User: The target is mRNA-decapping enzyme subunit 1 from Pichia, possibly just one domain of it.

Target sequence: MSCVDTHAKKSNDTIDSSEESSSQTIEIYKQALTFNVIAKYDPSISQLLHISSYCVIYQYDEDIEDWTKSSYMGPIAVYSRRSIWDNYRDDDIKKLDVQTIVNSEHGEYYRFGLLVLNRAQPENFSLGFLGDKYLEQSEIESDQNLLVEKSDELIIVRDFNGKAFGLWIFDPKDRDYLYQLLMYCIEKLE

Starting minibinder, 63 residues: NFEELLKKVGSFSDEEKKKVIMKLLYLYIIMGNQEAKKVLVKLIKDMSQEEIAEVFVKFMFGQ

Where does the binder sit?

Model: It lies mainly along a helical stretch of the target, covering nonpolar Ile26, Tyr29 and Leu33 and pairing lysines with the target's Glu19 and Glu27. All structures and binding outcomes here are computed, not measured.

User: With the starting design as the current lead, what does Val41Ala/Leu43Met/Ile52Leu do to the binder?

Model: It makes binding less likely, by the model. In the lead, Val41 of helix 3 rests against target Glu19, Ser22, Ser23 and Ile26, Ile52 of helix 4 meets target Tyr29, and Leu43 has no lasting contact. The variant cannot be placed reliably, so the cause is unresolved.

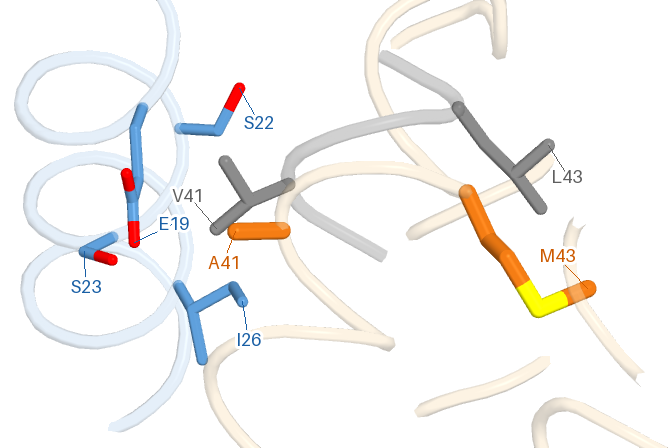
Val41Ala/Leu43Met near target Glu19, Ser22, Ser23 and Ile26, with old side chains gray, new ones orange and target residues blue. Each close-up shows one of several predicted models, with close polar atoms joined by dashes; the text counts only contacts that most of the models share.

User: What about Ile44Asn/Ile52Val?

Model: This design is far less likely to bind, by the model. Binder Ile44, in helix 3, covers target Ser22 and Ile26. Asparagine may put a polar amide against that partly greasy surface, while valine shortens the side chain facing target Tyr29. No dependable pose emerges.

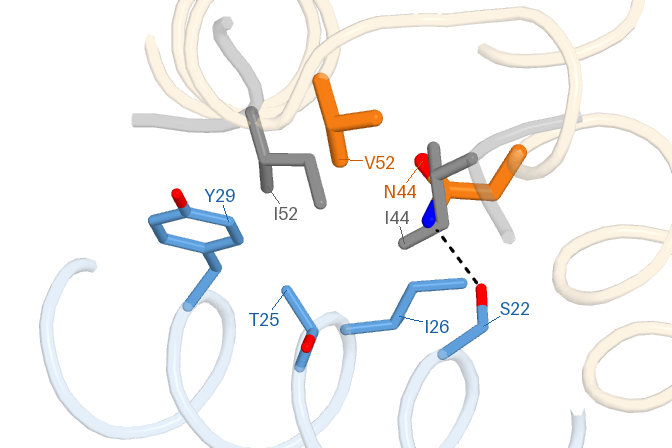
Ile44Asn/Ile52Val with target Ser22, Thr25, Ile26 and Tyr29.

User: And Val57Ser/Met60Glu?

Model: The model finds it more likely to bind, and it becomes the current lead. In the binder's terminal loop, position 57 stays off the target. Met60 lies against target Leu33 and Asn36, whereas Glu60 only grazes target Lys40. Meanwhile, binder Phe61 gains packing against target Val37 and Tyr41, so the pair may help the loop settle that ring onto a hydrophobic patch.

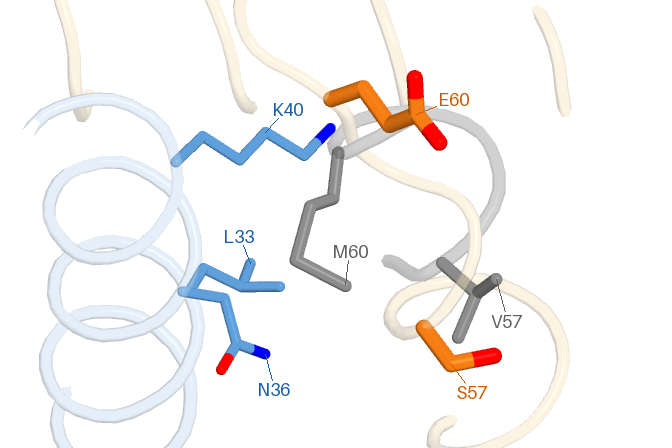
Val57Ser/Met60Glu with target Leu33, Asn36 and Lys40.

User: How does Ala53Glu/Phe59Glu/Phe61Met compare with that lead?

Model: Binding is predicted to be much less likely. Binder Ala53 skims target Tyr29, Phe59 covers target Leu33, and Phe61 meets target Val37, Tyr41 and Leu117. Adding carboxylates and removing both rings probably suits these nonpolar surfaces poorly, though the variant's placement is uncertain.

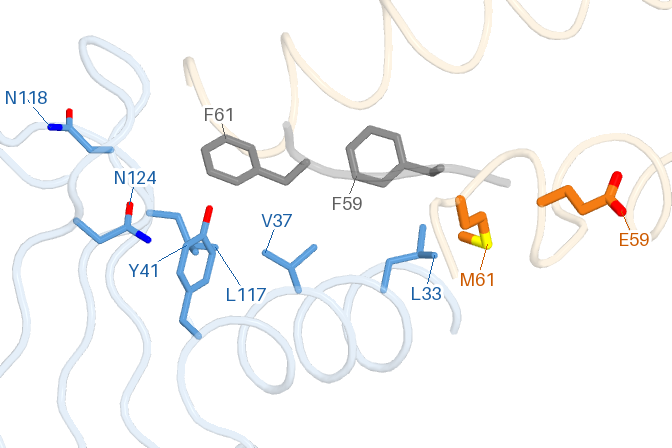
Phe59Glu/Phe61Met laid onto the earlier pose, with target Leu33, Val37, Tyr41, Leu117, Asn118 and Asn124.

User: What happens with Tyr28Arg/Lys45Gly?

Model: By the model, it is far less likely to bind. Binder Tyr28, in helix 2, lies against target Ile26 and Lys30 and hydrogen-bonds to target Glu27, while Lys45 forms a salt bridge with target Glu19. Arginine lacks the ring, and glycine drops the charge and may loosen helix 3. Either could explain why no clear pose remains.

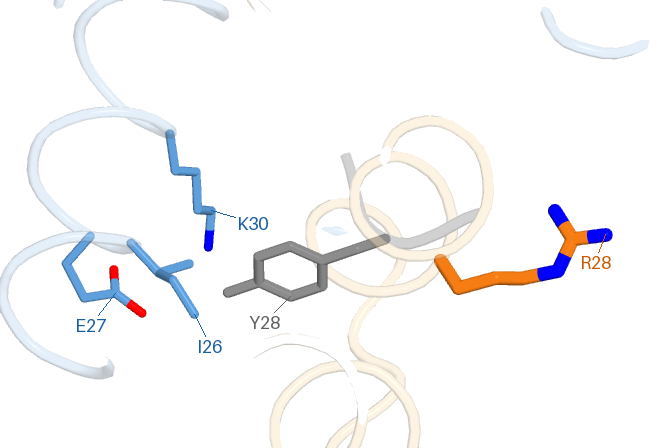
Tyr28Arg with target Ile26, Glu27 and Lys30.

User: And Lys37Tyr/Phe56Tyr/Phe61Tyr?

Model: The model rates it much less likely to bind. Binder Lys37 makes a hydrogen bond to target Ser23 and a salt bridge to target Glu27, which needs a charge that tyrosine lacks. Hydroxyls may also be costly to bury on binder Phe56, against target Ile26 and Tyr29, and on Phe61. The new contacts are uncertain.

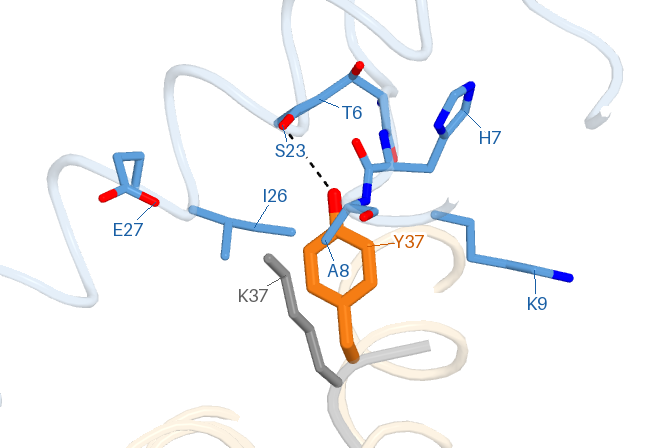
Lys37Tyr with target Thr6, His7, Ala8, Lys9, Ser23, Ile26 and Glu27.

User: What does Ile44Asn/Lys45Asn/Gln63Ile give?

Model: A design far less likely to bind, by the model, with no settled pose. Binder Gln63 only brushes target Tyr41. The likelier causes are losing Ile44's nonpolar packing at target Ile26 and Lys45's charge beside target Glu19, though neither is tested alone.

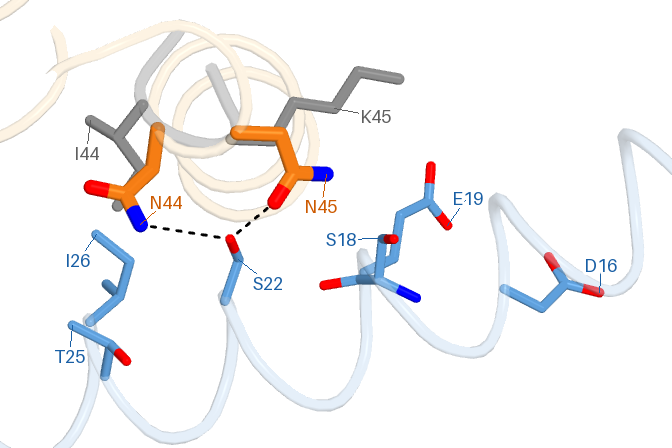
Ile44Asn/Lys45Asn with target Asp16, Ser18, Glu19, Ser22, Thr25 and Ile26.

User: How about Lys37Tyr/Leu40Tyr?

Model: Binding becomes far less likely in the model. The binder again gives up the charge that pairs with target Glu27. Its Leu40 lies just within reach of target Ile26, where a larger ring might crowd the interface, but there is no trustworthy pose to confirm that.

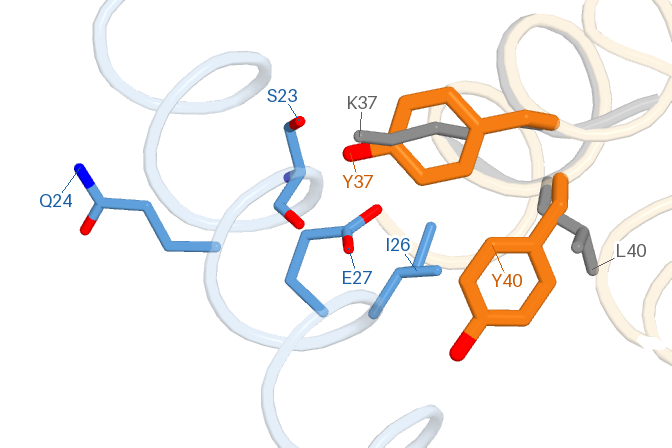
Lys37Tyr/Leu40Tyr laid onto the earlier pose, with target Ser23, Gln24, Ile26 and Glu27.

User: And Ile29Leu/Phe61Arg?

Model: This one is predicted to be less likely to bind. Binder Ile29 touches target Lys30 and Leu33, but leucine keeps only Lys30. Arg61 holds none of the ring's contacts with target Val37, Tyr41 and Leu117. Binder Glu60 gains a hydrogen bond to target Asn36, apparently too little to offset the lost packing.

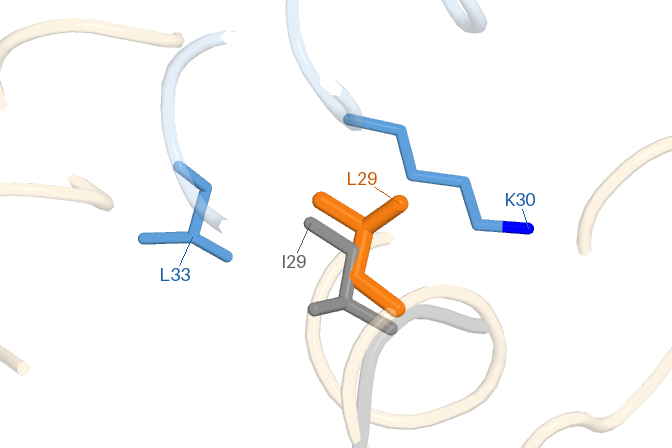
Ile29Leu with target Lys30 and Leu33, the old binder laid onto the new pose.

User: What about Leu40Gln/Phe59Asn?

Model: It is much less likely to bind, by the model, and cannot be placed with confidence. Both substitutions put amides where the binder faces hydrocarbon: position 40 near target Ile26, and position 59 on target Leu33. Neither of those side chains offers a hydrogen bond, which plausibly explains the result.

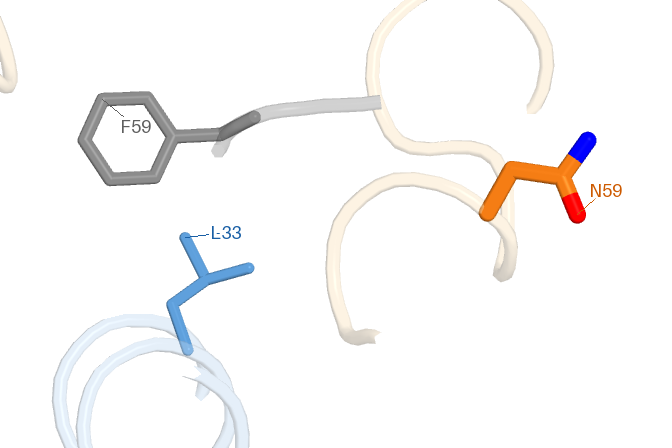
Phe59Asn laid onto the earlier pose, with target Leu33.

User: And Phe56Asp/Gln63Leu?

Model: The model makes binding far less likely and finds no reliable pose. Replacing the ring on target Ile26 and Tyr29 with a short, charged aspartate probably matters more than altering the binder's glancing contact with target Tyr41.

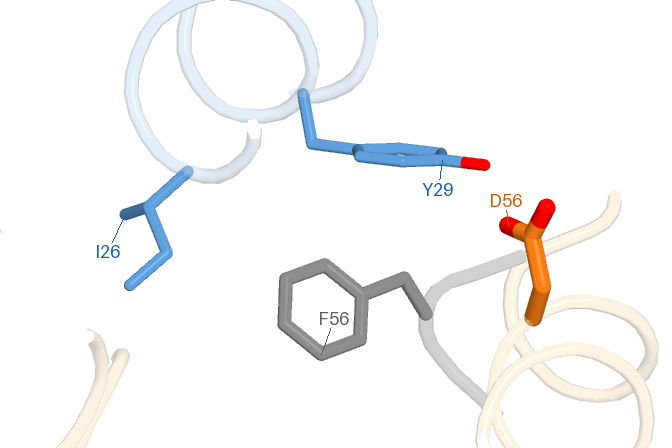
Phe56Asp laid onto the earlier pose, with target Ile26 and Tyr29.

User: How does Val20Ala/Val41Ala/Ile52Lys fare?

Model: It is more likely to bind, by the model, and all three substitutions enter the current lead. Binder position 20 stays off the target. Ala41 keeps target Ser22 and Ser23 but releases Glu19, and Lys52 trades packing against target Tyr29 for a hydrogen bond to Ser22.

The pose shifts, bringing binder Leu25 and Ile29 onto target Tyr29 and binder Leu40 onto target Ile26, while Phe61 leaves target Tyr41. The new packing may outweigh the losses, but no single substitution can take the credit.

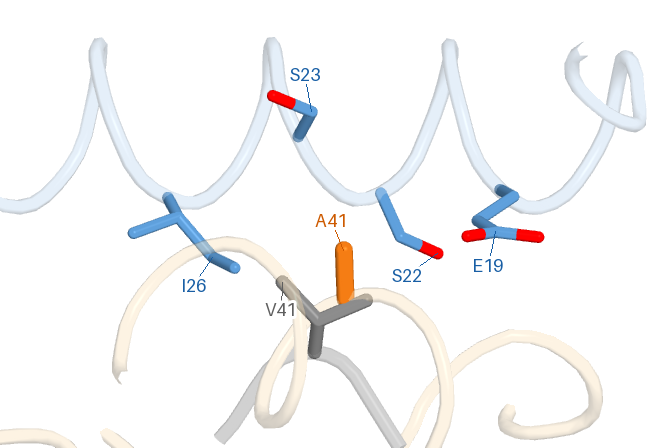
Val41Ala with target Glu19, Ser22, Ser23 and Ile26.

User: What about Val9Tyr/Asn33Asp/Gln34Glu?

Model: Binding is far less likely, by the model. These binder positions, in helix 1, a loop and helix 3 respectively, have no steady target contact before or after. Yet the binder moves: its Tyr28 loses target Lys30 and the hydrogen bond to Glu27, while its Tyr26 gains target Val37. The effect appears indirect.

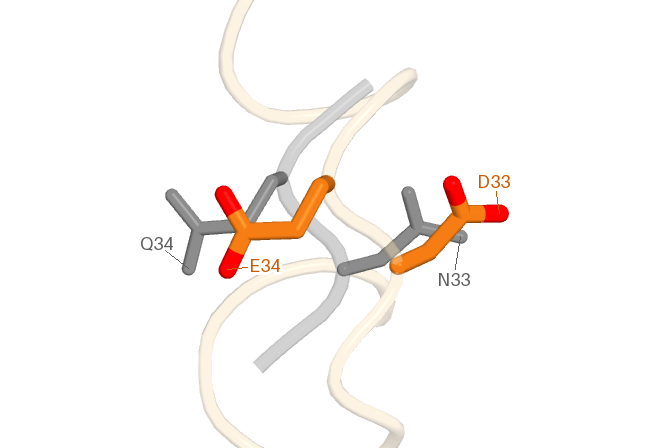
Asn33Asp/Gln34Glu, the old binder laid onto the new pose, with no target residue close enough to draw.

User: And Met22Gln/Gln34Glu?

Model: The model finds it about as likely to bind, so the current lead stays. Neither binder position engages the target in either form. Binder Leu25 and Ile29 lose their packing against target Tyr29, at little apparent cost.

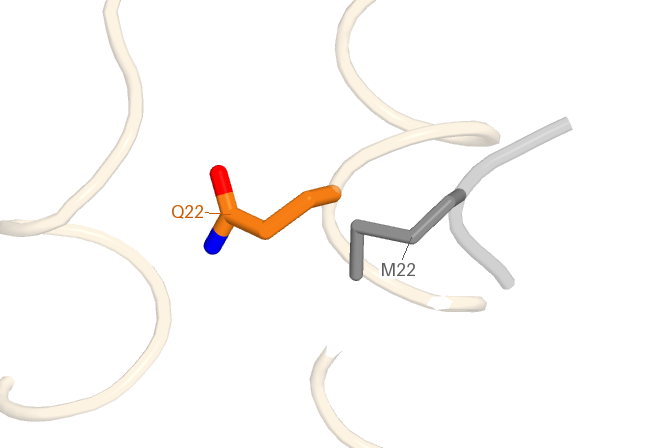
Met22Gln, with no target residue close enough to draw.

User: What does Leu25Pro/Tyr26Phe/Phe59His do?

Model: It leaves the design much less likely to bind, by the model. Binder Leu25 rests on target Tyr29, Tyr26 grazes target Arg119, and Phe59 covers target Leu33. Proline may disrupt helix 2, and histidine is a more polar partner for Leu33. Without a firm pose, both remain inferences.

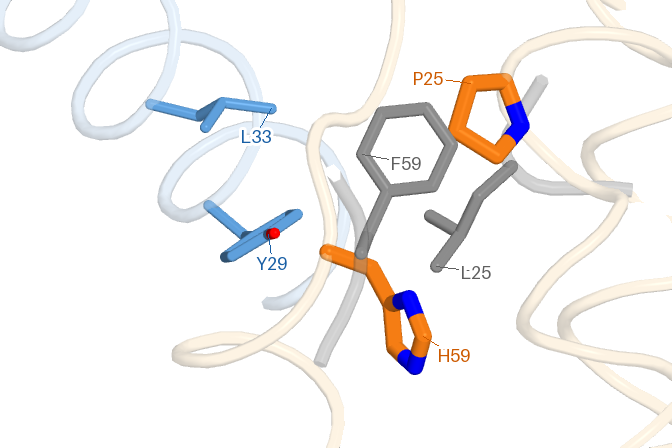
Leu25Pro/Phe59His laid onto the earlier pose, with target Tyr29 and Leu33.

User: How about Ile29Phe/Ala41Val/Lys52Ile?

Model: The predicted likelihood of binding is roughly unchanged, and the current lead is kept. Binder Phe29 retains target Lys30 but exchanges Tyr29 and Leu33 for Ile26. Val41 meets target Glu19 and Ser23, and Ile52 swaps the hydrogen bond to target Ser22 for packing against Thr25 and Tyr29. Salt bridges to Glu19 return while packing elsewhere is lost, so the effects may cancel.

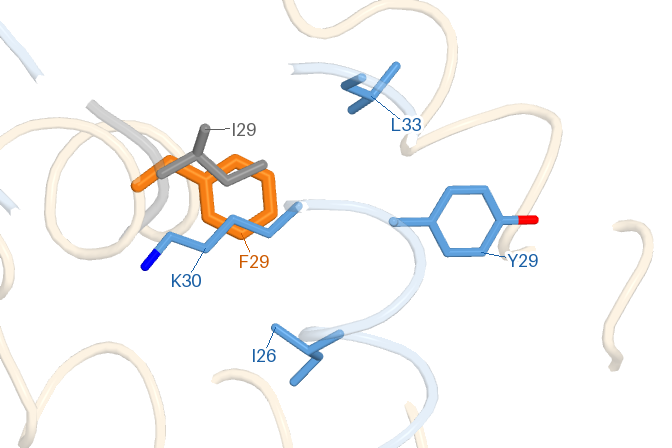
Ile29Phe with target Ile26, Tyr29, Lys30 and Leu33.

User: And Val9Tyr/Met22Gln/Asn33Asp?

Model: This design is far more likely to bind, by the model, and becomes the current lead. None of the three positions holds a target contact before or after, but the pose shifts. Binder Leu25 moves from target Tyr29 to Leu33, Ile30 gains target Leu117, and Met31 gains target Arg119.

Val9Tyr/Asn33Asp gives the opposite outcome alongside Gln34Glu, while Met22Gln/Gln34Glu is neutral. The combination seems to matter, for reasons the contacts do not reveal.

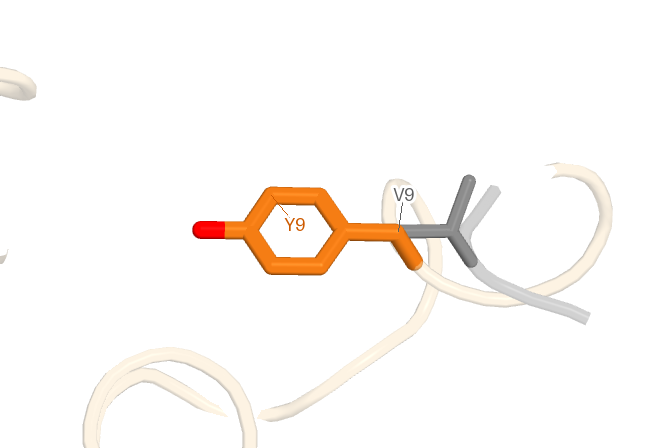
Val9Tyr, the old binder laid onto the new pose, with no target residue close enough to draw.

User: What happens with Tyr9Asn/Met31Arg/Val39Leu?

Model: The model judges it far less likely to bind. Binder Met31 lies against target Arg119, so arginine there could bring like charges together. Binder Tyr9 and Val39 sit off the interface but may influence the fold. No convincing pose separates these possibilities.

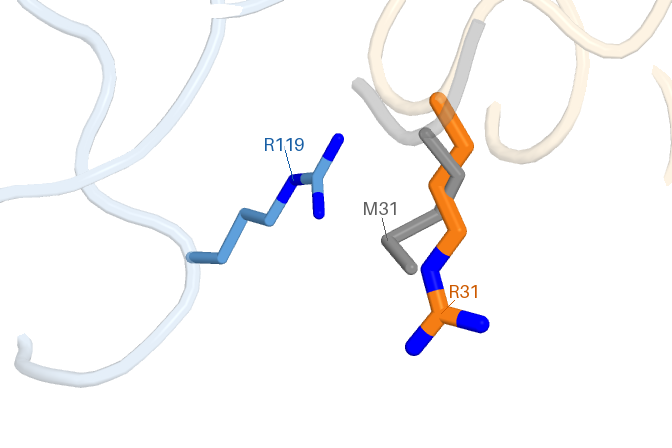
Met31Arg laid onto the earlier pose, with target Arg119.

User: Which design is best overall?

Model: The current lead, carrying Val9Tyr/Val20Ala/Met22Gln/Asn33Asp/Val41Ala/Ile52Lys/Val57Ser/Met60Glu. By the model, it is far more likely to bind than the start, and its interface is predicted with confidence.

Its sequence: NFEELLKKYGSFSDEEKKKAIQKLLYLYIIMGDQEAKKVLAKLIKDMSQEEKAEVFSKFEFGQ

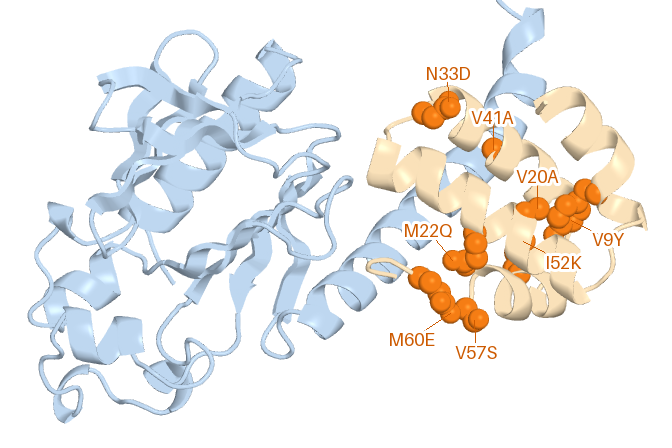
The whole final complex, target pale blue and binder pale orange, with side chains that differ from the start as orange spheres.

User: What does this target want from a binder?

Model: The predictions favor a broad hydrophobic face. Binder Leu40, Ile44 and Phe56 gather around target Ile26, with Phe56 also on target Tyr29. Binder Leu25 and Phe59 cover target Leu33, and Phe61 reaches target Val37, Tyr41 and Leu117. At the target's loops, binder Ile30 meets Pro75 and Leu117 and makes a backbone hydrogen bond to Arg119, against which binder Met31 rests.

They also favor matched polar partners: binder Tyr28 and Lys37 for target Glu27, and Lys45 near target Glu19. There is some latitude, depending on context, for alanine or valine at binder position 41 and lysine or isoleucine at 52.

The predictions disfavor designs with polar replacements at binder positions 44, 56, 59 or 61, tyrosine at 37, arginine at 28 or 31, or proline in helix 2, although each comes with other substitutions. Positions off the interface are best judged in combination, since changing them can shift the whole modelled pose.